User: The target is a DUF1893 domain-containing protein from an unclassified bacterium, possibly just one domain of it, and the binder is a 65-residue minibinder.

Target: MKEWQEKIDDLQQAGLTLQVEKAGRVIFASAEPMLKPLLLCLQRRRSDMAGATVIDKIVGRAAAYLCVEGKVAEVITPLASHGAQEVLQQAGIPLQAQRVVAQIMNRDNTGPCPMEQLAGQARSAEEFYQALSARIAVKQAQE

Starting binder: SSEEELKEVEDEVDEFVERLKERENAEVWPYEKSYRDGDVTYYEFFVLYRIDGEEYARYIYLELR

Predicted complex (target, then binder):
Amino acid sequence: MKEWQEKIDDLQQAGLTLQVEKAGRVIFASAEPMLKPLLLCLQRRRSDMAGATVIDKIVGRAAAYLCVEGKVAEVITPLASHGAQEVLQQAGIPLQAQRVVAQIMNRDNTGPCPMEQLAGQARSAEEFYQALSARIAVKQAQE
Amino acid sequence: SSEEELKEVEDEVDEFVERLKERENAEVWPYEKSYRDGDVTYYEFFVLYRIDGEEYARYIYLELR
Repeated sequence: MKEWQEKIDDLQQAGLTLQVEKAGRVIFASAEPMLKPLLLCLQRRRSDMAGATVIDKIVGRAAAYLCVEGKVAEVITPLASHGAQEVLQQAGIPLQAQRVVAQIMNRDNTGPCPMEQLAGQARSAEEFYQALSARIAVKQAQE
Repeated sequence: SSEEELKEVEDEVDEFVERLKERENAEVWPYEKSYRDGDVTYYEFFVLYRIDGEEYARYIYLELR
């Protein structure tokens, strides 16, 4: 078994959605769903995230953009999308995925899920990060 | 109610999975995860499926109090 596949098994056995490693140490870990863990890591641990290995449960275009913004060294996941492959390839970041799907679908199975739609509108990792941050700030102000 | 909304999604996922299982050209791998943070419980439903060699991931996310 390849070392990166073992990291996927470890993530799943631990019940985690995200683990970020650097220099043999775990610098961030979370079991929370969706993009929240990656966003929090980027917001709170940006300098540690740079050059790190990201092991994430599911990597679509949105998660890939956050990894690019964080300047990670590599991404490991059991499940990635074609959009994630494109984003990471353009940034020169290696991706190791057990399975790649054409698209991560919304609840009704009619199109991309909402975060993939937002990511599809962005032209860069920075643009996506700003759009996501703005969306979260608006939601918090309304509540 | 939160209980009714969760049941509706669970039934929806189960029906989708059963429909895929009835197809000879499809394979399906469903799973779910939940997590509690304070008064909110988060649910993720994933249905990984393959139809005629093309793979997809259907994703449903809920926040329930």

What is the site like?

Model: It includes the target's strand and loop residues from R99 to N109, together with A31 to M34, K57, I58 and L79. The structures here are computed, and every statement about binding comes from a prediction, not a measurement.

User: What does K33M/Y42L do to the starting binder?

Model: Predicted affinity falls. These mutations sit on the binder's first and second strands, but neither this candidate nor the start docks reliably, so contacts cannot explain the difference.

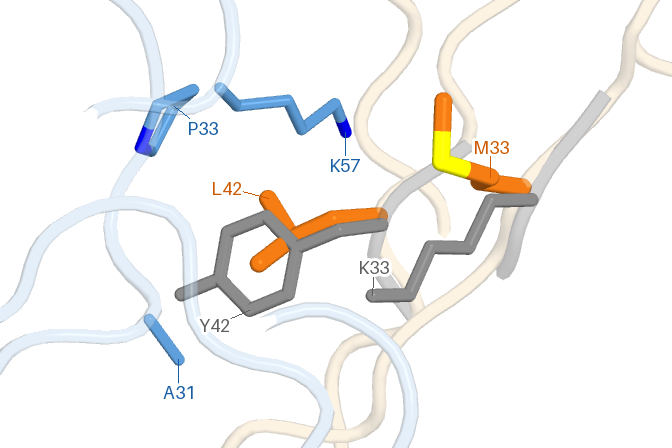
K33M/Y42L near target A31, P33 and K57, with the old binder overlaid on the new pose; old side chains are gray, new ones orange and target residues blue. Here and below, any dashes link polar atoms that lie close in one sampled model; the description keeps to bonds found in a majority of the models.

User: And Y49S/Y61V?

Model: Predicted affinity rises, making this the working design. Two bulky rings go, and a binding mode emerges in which S49, on the second strand, grazes target N109 and V61, on the third, grazes target R107. Such faint contacts explain little of the gain.

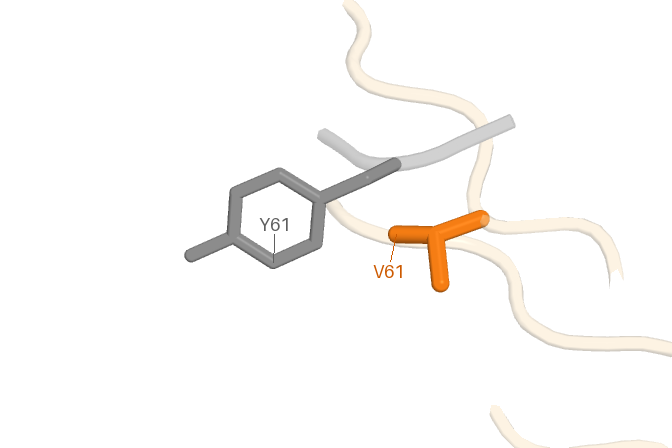
Y61V, with the old binder overlaid on the new pose and no target residue near enough to draw.

User: How does S1N/R58L fare?

Model: Predicted affinity decreases, and the docking becomes uncertain. Binder S1 has no lasting contact, whereas R58 lies along target M105, N106, R107 and N109 and hydrogen-bonds to the R107 backbone. Leucine's side chain cannot make that bond, so R58L is the likelier cause.

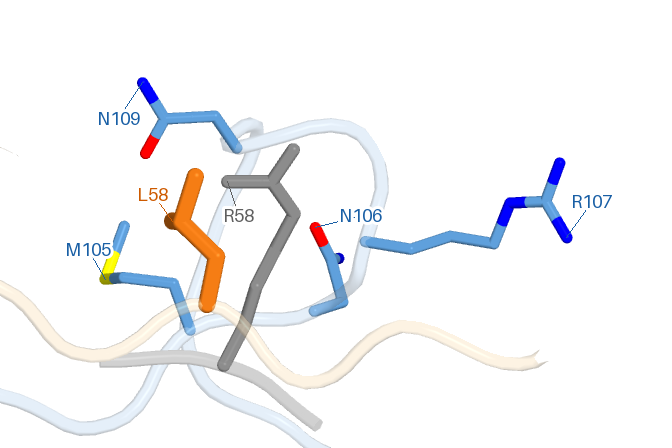
R58L beside target M105, N106, R107 and N109.

User: What about Y35R/R36K/S49Y?

Model: Predicted affinity increases, and all three mutations are kept. Unlike the tyrosine it replaces, R35 engages the target, hydrogen-bonding to the A31 backbone despite the like charge of K57 nearby. The restored Y49 hydrogen-bonds to target N109, while position 36 stays out of contact.

The binder also resettles. Its E27 and W29 leave the area around target R99, while its E12 forms a salt bridge with target R107, F16 meets target N109 and Y42 meets target P33. No single mutation can take the credit.

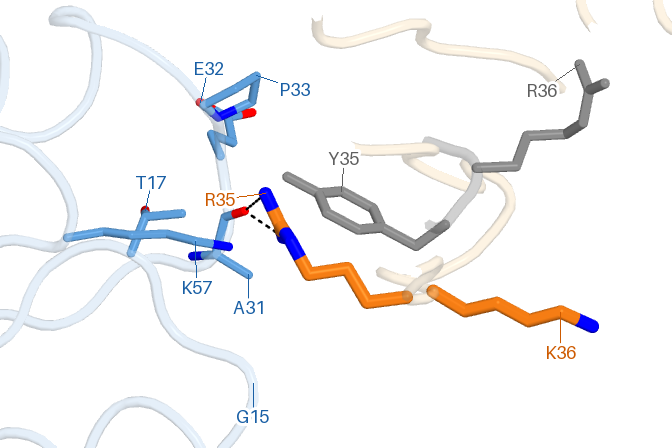
Y35R/R36K near target G15, A31 and K57, with the old binder overlaid on the new pose.

User: What happens with E44K/A57W?

Model: Predicted affinity falls sharply, and no dependable complex remains. Binder E44 forms a salt bridge with target K57, which lysine would repel. Binder A57 nestles against target V101 while its backbone pairs with target Q103 and M105, probably leaving too little room for tryptophan.

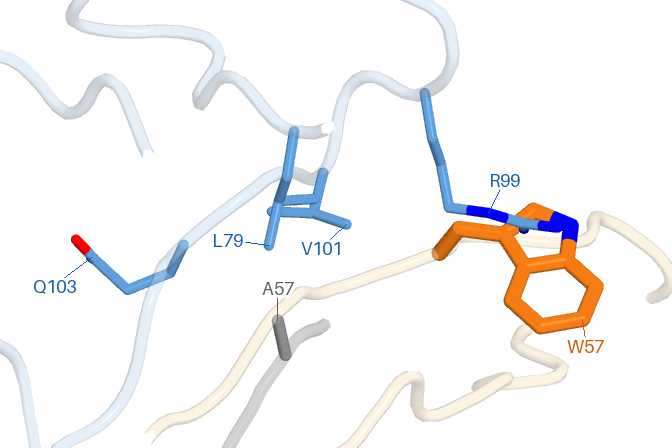
A57W near target L79, V101 and Q103, with the variant overlaid on the earlier pose.

User: And E44V/E54R/E55D?

Model: There is a decrease in predicted affinity. V44 loses the bridge to target K57, R54 only brushes target A102 where glutamate rests against it, and the shorter D55 keeps its backbone bond to A102 but loses the bridge to target R99. The binder slides, giving up its E12, F16 and Y42 contacts.

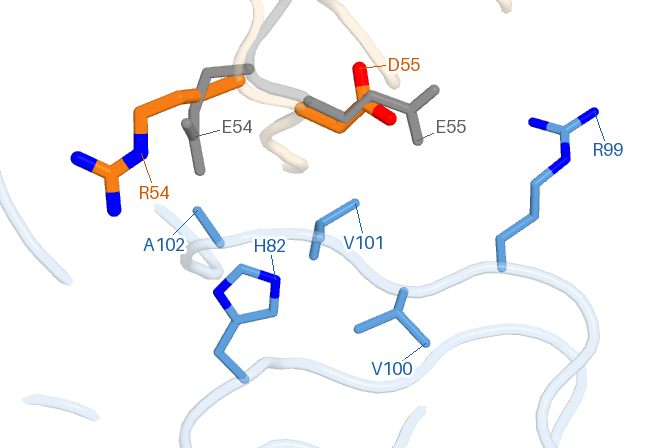
E54R/E55D near target R99, V101 and A102.

User: How about E44Q/V61Q?

Model: Predicted affinity falls. Q44 touches target P33 instead of pairing with K57, while Q61 trades valine's contact with P33 for a backbone hydrogen bond to target R107. The same three outlying contacts go as the binder moves. Glutamine resembles glutamate in shape, hinting that charge matters at 44, though V61Q may contribute.

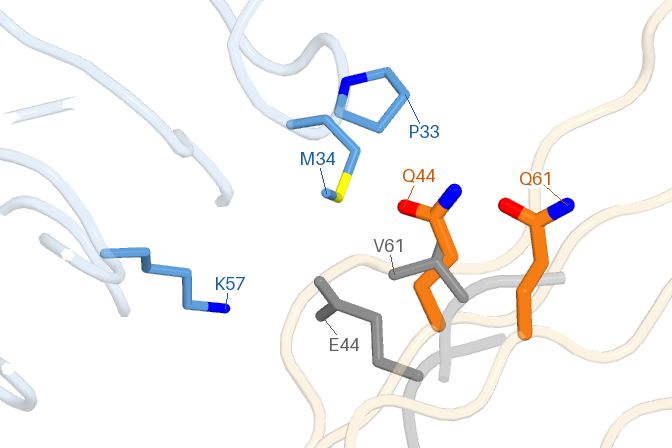
E44Q/V61Q near target P33, M34 and K57.

User: What does E54N/E55L do?

Model: Predicted affinity holds about level, and the working design stands. N54 lets go of target A102. L55 loses the bridge to target R99 but retains the V101 contact and the backbone bond to A102, suggesting that this bridge is dispensable.

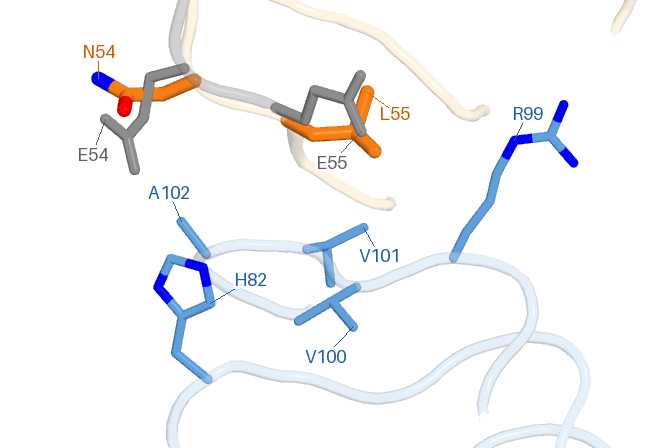
E54N/E55L near target R99, V101 and A102.

User: And E12G/Y59I?

Model: This candidate brings a large decrease in predicted affinity. Glycine removes the binder helix's salt bridge to target R107 and may loosen the helix itself. I59 keeps tyrosine's contacts with target M34 and I58 and adds I104, but the backbone bond to target M105 disappears as the binder repositions. Either mutation could be responsible.

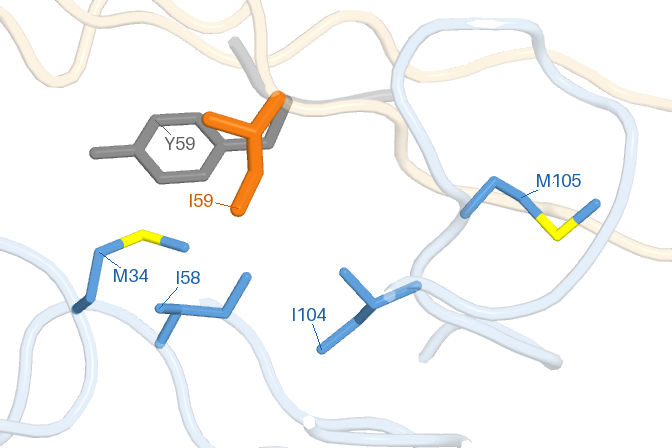
Y59I among target M34, I58, I104 and M105.

User: What comes of K33E/E55L?

Model: Predicted affinity rises, giving a new working design. Binder K33 sits close to target K57, and glutamate turns that repulsion into a salt bridge. Binder R35 also gains contact with target G15, and E44 fits closer against K57. L55 again sheds the R99 bridge. Since it makes little difference alongside E54N, the charge reversal probably drives the gain.

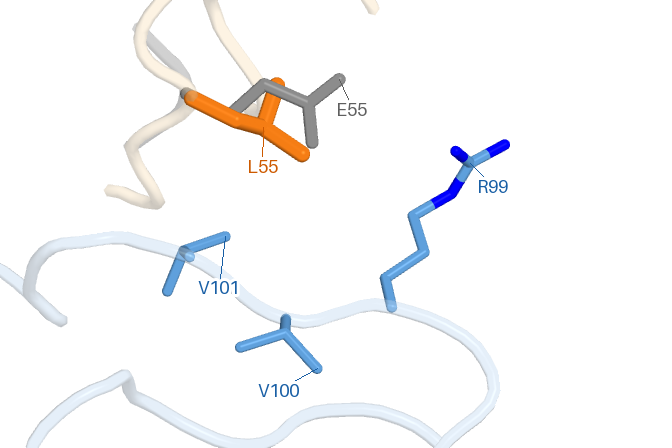
E55L beside target R99, V100 and V101.

User: How does F16Y/L55E turn out?

Model: Predicted affinity falls steeply, with no reliable docking. Binder F16 rests on target N109 and L55 on target V101. Glutamate at 55 is tolerated in earlier working designs, so suspicion falls on tyrosine's added hydroxyl, though the contacts do not show why it would hurt.

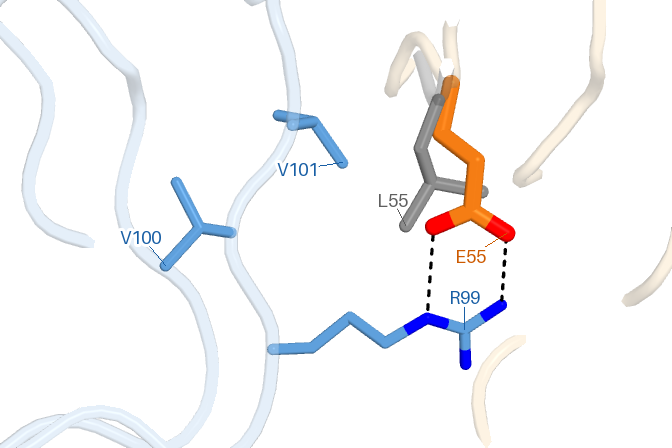
L55E beside target R99, V100 and V101.

User: And Y42D/E44R?

Model: Predicted affinity decreases greatly, and the binding mode is again uncertain. Aspartate removes the ring covering target P33, while arginine puts a positive charge where E44 pairs with target K57. Both are plausible causes.

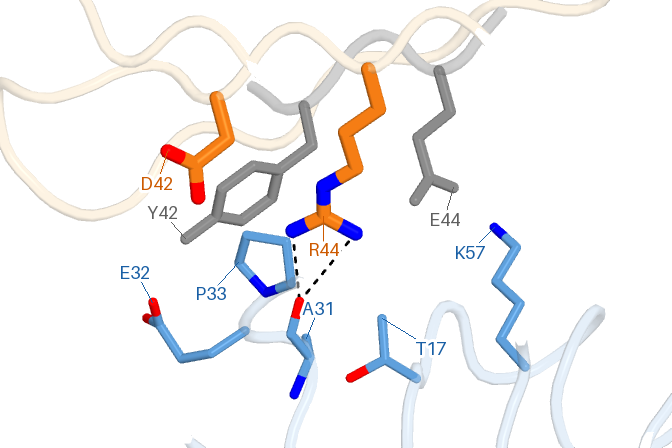
Y42D/E44R near target A31, P33 and K57.

User: What about R35I/A57L?

Model: The fall in predicted affinity is large. The binder docks differently, with I35 against target R107 instead of G15 and A31, and L57 against target L132 instead of L79 and V101. The backbone pairing at binder position 57 is gone. Leucine, like tryptophan, may be too big there, though the loss of arginine's hydrogen bond could also count.

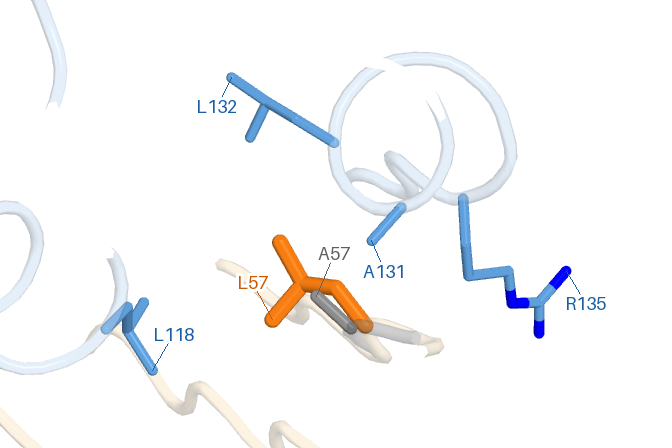
A57L near target L118, A131, L132 and R135, with the old binder overlaid on the new pose.

User: What does L48F/L55E give?

Model: Predicted affinity increases, and this candidate becomes the working design. Binder L48 touches target R99, and the larger phenylalanine reaches target L79 too. E55 keeps leucine's contacts without regaining its salt bridge, so the added nonpolar contact at 48 is the likelier explanation. Binder R58 and V61 also pick up target M105 and M34, respectively, while E44 sits less snugly against target K57.

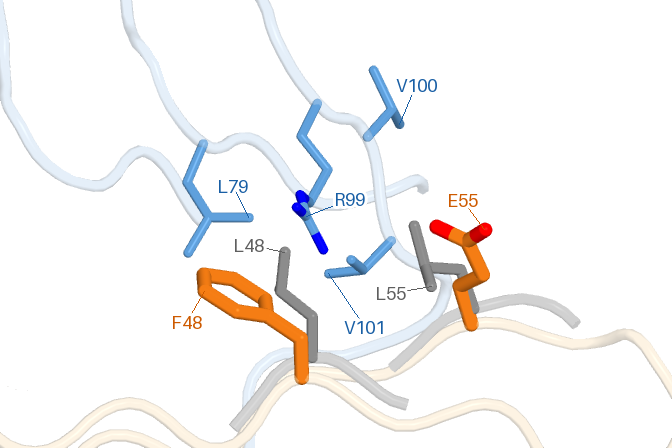
L48F/L55E near target L79, R99 and V101.

User: And F16Q/R35Y?

Model: Predicted affinity decreases markedly. Q16 only skims target D108 and N109, where phenylalanine makes firm contact with N109. Y35 still hydrogen-bonds to the target's A31 backbone but loses G15. The third strand loosens too, including the backbone bond from binder Y59 to target M105, which may account for some of the loss.

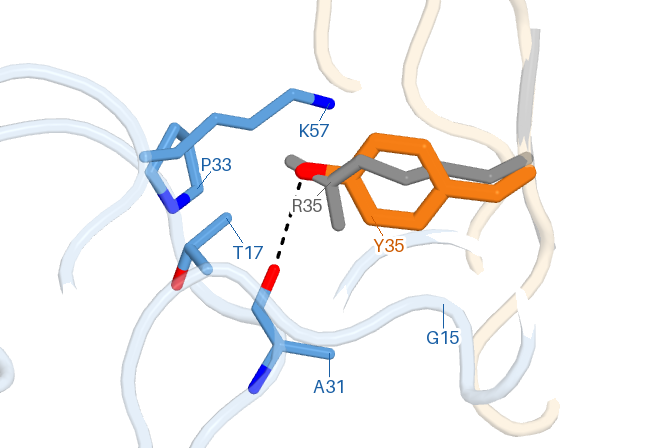
R35Y near target G15, A31 and K57.

User: How does Y31D/Y49F fare?

Model: Predicted affinity falls a long way. D31 loses tyrosine's light touch on target Q12, while F49 lies against target M105 and N109, where Y49 only grazes M105. Other contacts rearrange, with binder D37, R58 and V61 losing target A31, M105 and M34, respectively. The local changes alone do not explain so large a drop.

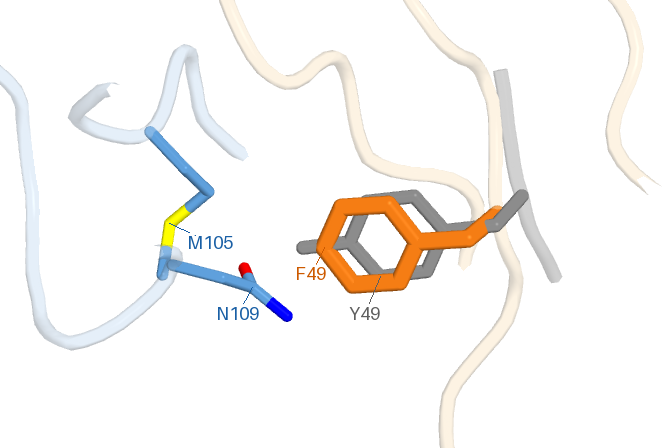
Y49F beside target M105 and N109.

User: Which design is best overall?

Model: It is the working design reached with L48F/L55E, which carries K33E/Y35R/R36K/L48F/Y61V relative to the start. Its predicted affinity is far higher, and its interface is modelled with confidence.

Final binder: SSEEELKEVEDEVDEFVERLKERENAEVWPYEESRKDGDVTYYEFFVFYRIDGEEYARYIVLELR

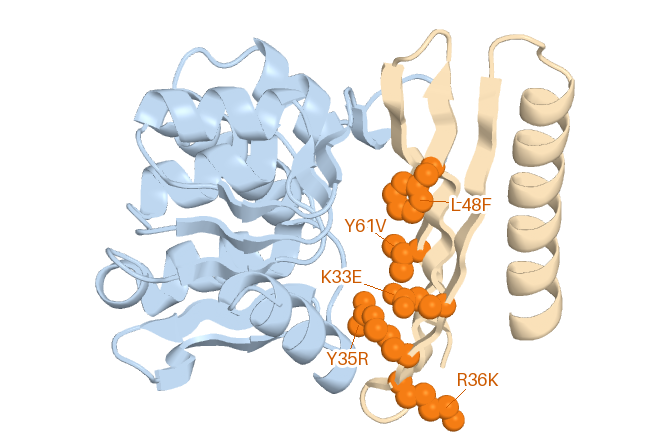
The whole final complex, with the target pale blue, the binder pale orange and side chains that differ from the start as orange spheres.

User: What does this target want from a binder?

Model: The predictions favor a strand that pairs its backbone with target A102, Q103 and M105, here through binder positions 55, 57 and 59. Position 55 accepts glutamate or leucine, while 57 appears to need a small side chain. Binder R58 adds a hydrogen bond to the target's R107 backbone.

Around that strand, they favor nonpolar or aromatic side chains: binder F46 and F48 over target L79, Y59 against target M34 and I58, Y42 and V61 at target P33, and F16 at target N109. Acidic binder residues suit the target's positive charges, with E33 and E44 facing K57 and E12 facing R107, while binder R35 reaches the target's A31 backbone.

Because the mutations come in groups, the warnings are inferences: avoid positive charge at binder 33 or 44, bulk at 57, polar replacements for F16, and changes that disturb the strand pairing.